Student: The target is an actinomycete Coenzyme Q-binding protein COQ10 START domain-containing protein, with the sequence MHVVHSTCPGAGTADAVWKVLTDCEAFPDFMEGVNEVTISGEDGDRRTSSWVVELKGSEMEWDQEDVLDPERRRWEFRQSDGDLAHYEGYWQVVEDGGTAALELKVEFDVGLPMVAEMIHPAVAKALERYQRDIVEQSA

The starting minibinder is SLEEIEKAIEDRFEELKEKADEIEDLAENGGEEDADEIYEMAKDLDEEIDEAFHAMIKFKKAKRAEDKKKEKKKQ

Computed backbone of the complex, before any changes:
Amino acid sequence: MHVVHSTCPGAGTADAVWKVLTDCEAFPDFMEGVNEVTISGEDGDRRTSSWVVELKGSEMEWDQEDVLDPERRRWEFRQSDGDLAHYEGYWQVVEDGGTAALELKVEFDVGLPMVAEMIHPAVAKALERYQRDIVEQSA
Amino acid sequence: SLEEIEKAIEDRFEELKEKADEIEDLAENGGEEDADEIYEMAKDLDEEIDEAFHAMIKFKKAKRAEDKKKEKKKQ
């Protein structure tokens, strides 16, 4: 099990960050390595989505359950089926003064014990890059 | 079998970990004249890791596809 917990400061408003973050079908337009994101269903605060993400030259695919709280600007997620052994966490927009930061916390495991040591740093680096891309896109 | 493929993948990553340990040992115990060798070993290892990771993802997709066939057949 590996955990990424990071906060990325930005120059945009909380609403701008939240709008870019939750428009996740657009991620392939500006995030290297995110090949496809599809919202497959919505029911109240809950959403299902499908992801195709390239890591180390290979396409990883998974389905994800999402819970969005627009008032708190919080998005909780977990893999329901896919190429990872474990993947769940949250995005949280944090407002401080006139600008906003984006918090990410993710617990993940690619599976197979020997794979974890060699691959998890690349996964963590990609997640932190996505976090930064969202903040930069919203400024 | 899928079990045999999984075992082969695990064994491959164990071998790659041993290679990573060899590079680390050379970097700690070697001198400046070993830098070119260390670079080439790391480059080769990175390529081997990418290939092994690809095999693992391919295996995972095959296993999920097989599981989905069983679920459709059940319904």
């Amino acid at each position: 099990m590996h955990v990424v917990h990071s906060t990325c400061p930005g120059a945009g408003t909380a609403d701008a960050v939240w709008k870019v973050l939750t428009d996740c079908e657009a991620f392939p337009d500006f995030m290297e390595g995110v090949n496809e994101v599809t919202i497959s269903g919505e029911d109240g605060d809950r959403r299902t989505s499908s992801w195709v993400v390239e890591l180390k030259g290979s396409e990883m695919e998974w389905d994800q359950e999402d819970v969005l709280d627009p008032e708190r600007r919080r998005w909780e997620f977990r893999q329901s089926d896919g190429d990872l052994a474990h993947y769940e966490g949250y995005w949280q927009v944090v407002e401080d003064g006139g600008t906003a930061a984006l918090e990410l916390k993710v617990e993940f495991d690619v599976g197979l014990p020997m794979v974890a040591e060699m691959i998890h740093p690349a996964v963590a680096k990609a997640l932190e890059r996505y976090q930064r891309d969202i903040v930069e896109q919203s400024a | 079998s899928l079990e045999e493929i999984e075992k082969a993948i695990e064994d491959r990553f164990e071998e790659l970990k041993e290679k990573a340990d060899e590079i680390e040992d050379l970097a700690e115990n070697g001198g400046e004249e070993d830098a070119d060798e260390i670079y080439e070993m790391a480059k080769d290892l990175d390529e081997e890791i990418d290939e092994a990771f690809h095999a693992m993802i391919k295996f995972k997709k095959a296993k999920r596809a097989e599981d989905k066939k069983k679920e459709k057949k059940k319904q």

Tutor: All structures and effects on binding here are computed, not measured.

Student: What does Asp50Ser do in the binder's second helix?

Tutor: It ranks about the same, so the starting design remains the incumbent. Asp50 forms a salt bridge with target Lys56, which the short, neutral serine hardly reaches. That bridge seems dispensable.

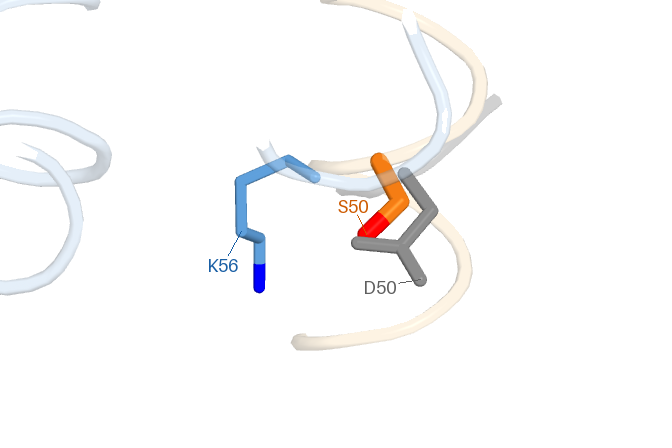
Asp50Ser beside target Lys56, with the old side chain gray, the new one orange and the target blue. The close-ups each come from a single predicted structure, whose polar contacts are dashed; the text goes by what most predictions agree on, which may be fewer bonds.

Student: And Ala20Arg + Ile57Met, one change in each helix?

Tutor: Predicted binding is essentially unchanged, and neither is kept. Arg20 reaches target Met118, where alanine had no lasting contact, but Met57 only grazes target Met60 and Asp83, which isoleucine rested against. A gain and a loss may cancel.

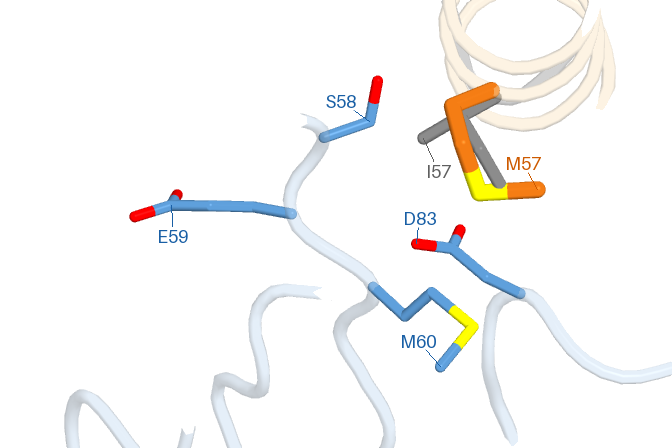
Ile57Met with target Ser58, Glu59, Met60 and Asp83.

Student: What about Glu6Arg, early in the first helix?

Tutor: The ranking holds level, so the incumbent stays. Glu6 lies against target Leu112, while arginine finds no stable partner, suggesting that this contact matters little.

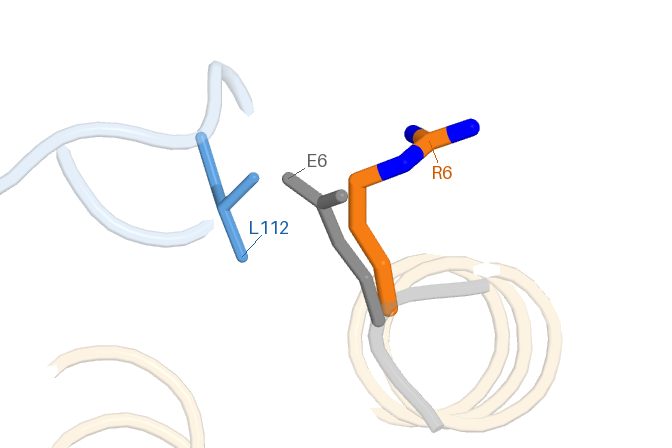
Glu6Arg near target Leu112.

Student: How does Ile49Tyr fare?

Tutor: It is expected to reduce affinity and is dropped. Ile49 sits against target Met118. Tyrosine keeps that contact, adds target Lys56 and Ile119, and hydrogen-bonds to the Met118 backbone. These gains don't explain the result, though burying a bulky, polar-tipped ring may carry a cost.

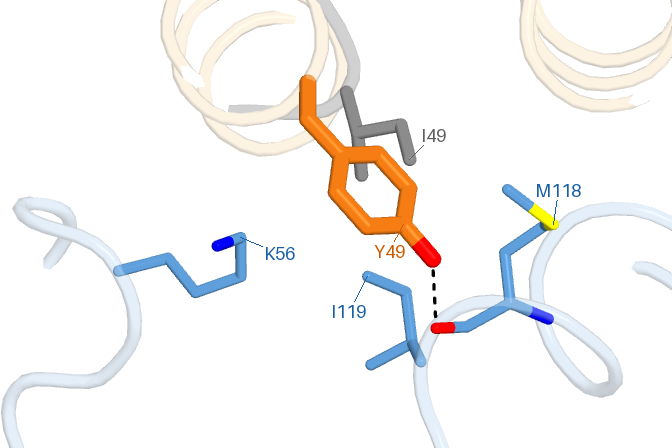
Ile49Tyr with target Lys56, Met118 and Ile119.

Student: And Phe53Leu?

Tutor: This mutant ranks worse and is discarded. Phe53 spans target Leu55, Lys56, Ser58, Met60 and Ile119, whereas leucine reaches only Leu55 and Lys56. Binder His54 and Lys61 also lose polar contacts. The broad ring probably fills this largely hydrophobic site and steadies its neighbors.

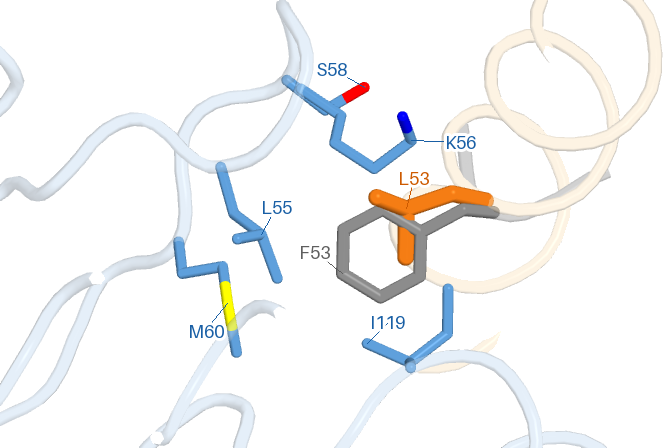
Phe53Leu with target Leu55, Lys56, Ser58, Met60 and Ile119.

Student: What happens with Glu6Leu?

Tutor: It is computed to be neutral and is not adopted. Leucine meets target Leu112 as glutamate did, while binder Glu10 loses touch with it. Extra hydrophobicity here brings no apparent benefit.

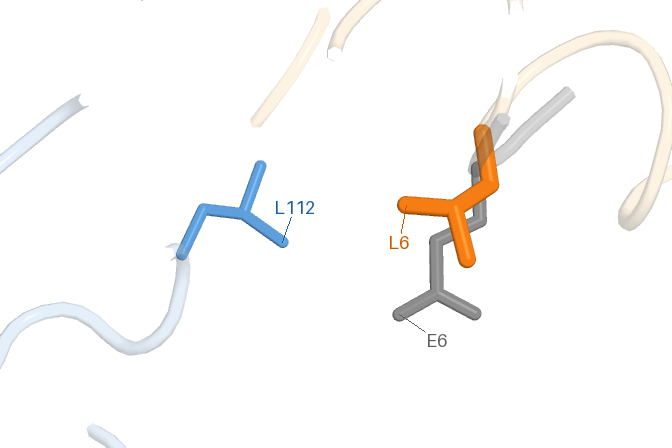
Glu6Leu beside target Leu112.

Student: What about Phe13His, in the first helix?

Tutor: That is predicted to impair binding, so phenylalanine stays. Phe13 nestles against Met114, Val115 and Met118 on a target helix. Histidine loses Met118, and binder Glu6 and Glu10 leave target Leu112. A smaller, more polar ring seems a poor match for this greasy patch.

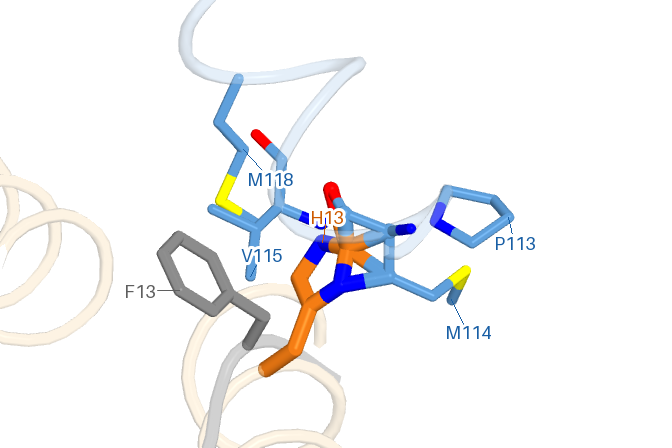
Phe13His with target Pro113, Met114, Val115 and Met118.

Student: And Glu6Asn?

Tutor: It ranks alongside the incumbent, which stays. Asparagine gives up the contact with target Leu112, again suggesting a tolerant position.

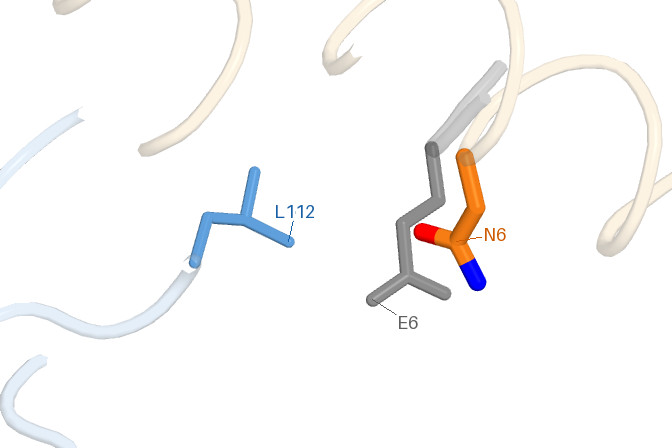
Glu6Asn near target Leu112.

Student: How about Leu16Phe + Arg64Lys?

Tutor: Expected affinity hardly moves, and neither is retained. Phe16 only brushes target Met118, which leucine packed against. Lys64 keeps arginine's salt bridge to target Asp81 but loses Asp83 and Gly82. New contacts, from binder Glu10 to target Met114 and binder Phe53 to target Val115, may compensate.

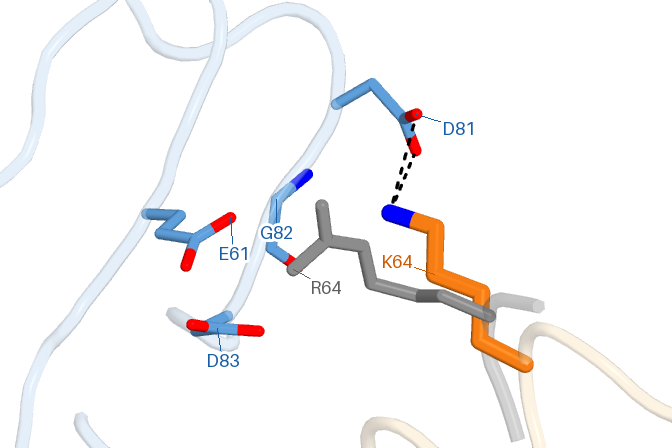
Arg64Lys with target Glu61, Asp81, Gly82 and Asp83.

Student: What does Glu6Arg + Lys60Val do?

Tutor: The pair is predicted to improve binding and becomes the incumbent. Arg6 lies against target Leu112, as glutamate did. Val60 still touches target Asp83 but lacks lysine's hydrogen bonds to the backbone of target Asp83 and Val110.

Since Glu6Arg alone was neutral, Lys60Val may be responsible, though it is never assessed by itself. The contacts don't explain the gain. Perhaps a compact side chain is cheaper to bury than a charged, flexible one.

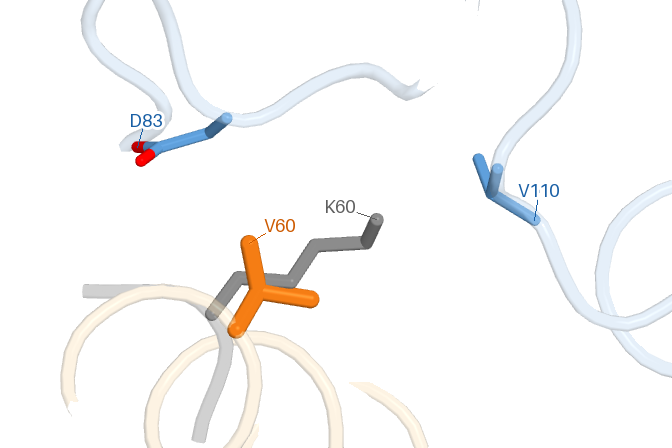
Lys60Val with target Asp83 and Val110.

Student: And Ile57Met on this background?

Tutor: The ranking is much the same, so isoleucine stays. Both hydrophobic side chains meet target Met60, and methionine's added contact with target Asp83 seems to count for little.

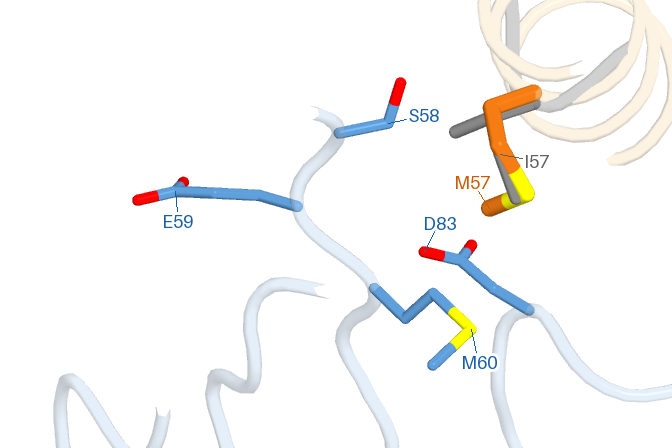
Ile57Met with target Ser58, Glu59, Met60 and Asp83.

Student: What about Asp50Asn?

Tutor: It is computed to make little difference and is not kept. A hydrogen bond replaces the salt bridge to target Lys56. As with serine, the charge appears optional, perhaps because binder Asp46 also pairs with that lysine.

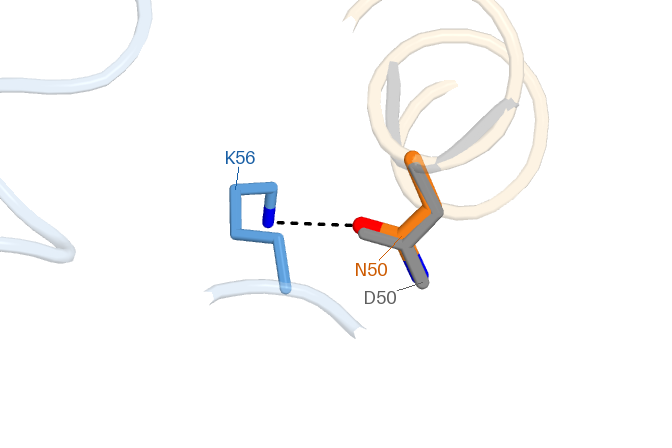
Asp50Asn beside target Lys56.

Student: And Ala20Arg alone?

Tutor: It is expected to enhance affinity, giving a new incumbent. Where alanine made no lasting contact, arginine forms a salt bridge with target Glu117 and lies along Met118, which binder Lys17 now touches too. Its length and charge plausibly suit this neighboring acidic and hydrophobic pair. The earlier mutant containing Arg20 lacked that bridge, which may explain its level ranking.

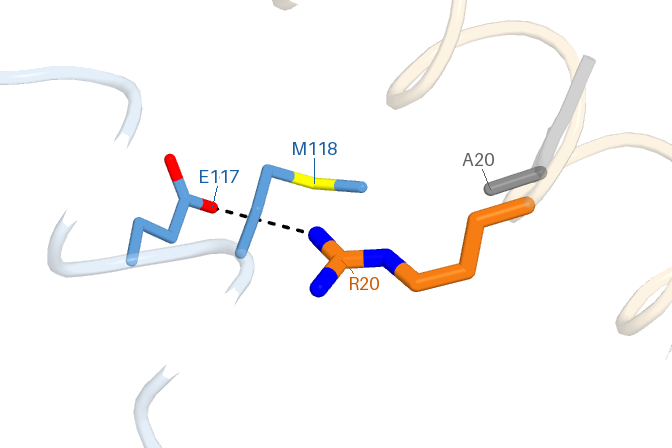
Ala20Arg with target Glu117 and Met118.

Student: How does Glu10Ile + Val60Thr compare?

Tutor: It ranks about level, so the incumbent stands. Ile10, like glutamate, only skims target Leu112. Threonine resembles valine in shape and keeps the contact with target Asp83, hinting that position 60 tolerates some polarity.

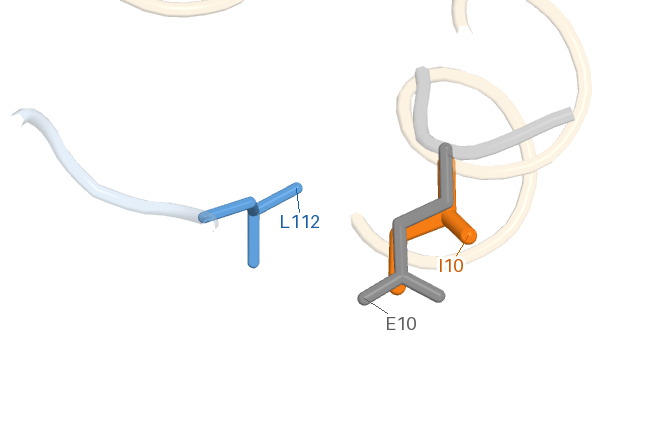
Glu10Ile near target Leu112.

Student: What about Phe13Val?

Tutor: It is computed to be unfavorable and is dropped. Valine keeps target Met114 but loses Val115 and Met118, and binder Arg20 also leaves Met118. Hydrophobicity without the ring's reach is apparently not enough.

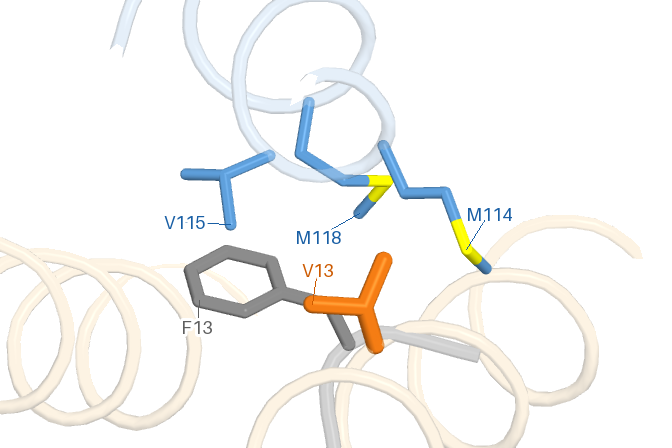
Phe13Val with target Met114, Val115 and Met118.

Student: And Phe13Asp + Glu14Asp?

Tutor: This mutant ranks far worse, and the incumbent stays. Asp13 touches target Met114 and Val115 and hydrogen-bonds to the Val115 backbone, but loses Met118. Asp14 gives up glutamate's faint contact with Met114. The changes aren't separated, but given the other results at position 13, a charge on that hydrophobic patch is the likelier cause.

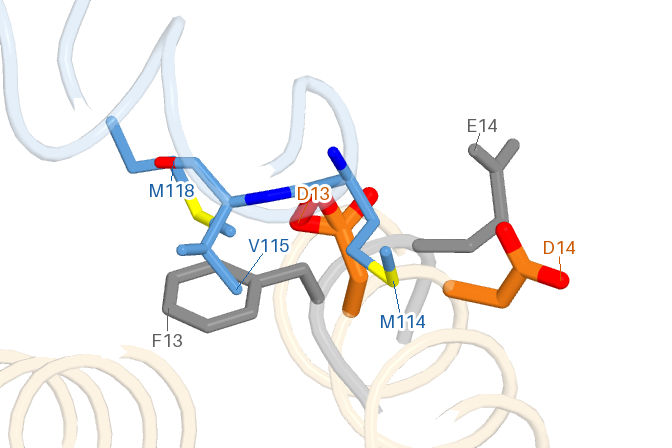
Phe13Asp + Glu14Asp with target Met114, Val115 and Met118.

Student: Which design is best overall?

Tutor: The one carrying Glu6Arg + Ala20Arg + Lys60Val, which ranks far better than the start and has a confidently predicted interface: SLEEIRKAIEDRFEELKEKRDEIEDLAENGGEEDADEIYEMAKDLDEEIDEAFHAMIKFVKAKRAEDKKKEKKKQ

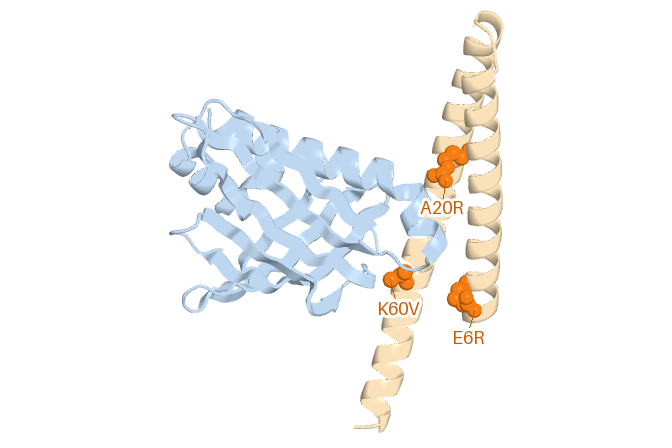
The final complex, with the target pale blue, the binder pale orange and the changed side chains as orange spheres.

Student: So what does this target want from a binder?

Tutor: The predictions favor large, nonpolar rings at binder positions 13 and 53. In the final model, Phe13 covers target Met114, Val115 and Met118, while Phe53 meets Leu55, Ser58, Val115 and Ile119. Around them, the predictions favor arginine at 20, reaching target Glu117, isoleucine over tyrosine at 49, and probably a compact valine or threonine at 60.

Binder Lys61, Arg64 and Lys68 pair with the target's acidic Asp81 and Asp83, though their individual value is untested. Positions 6 and 50 look tolerant, and 57 accepts isoleucine or methionine. The predictions argue against shrinking either phenylalanine, putting polarity or charge at 13, or assuming that more contacts mean a better design.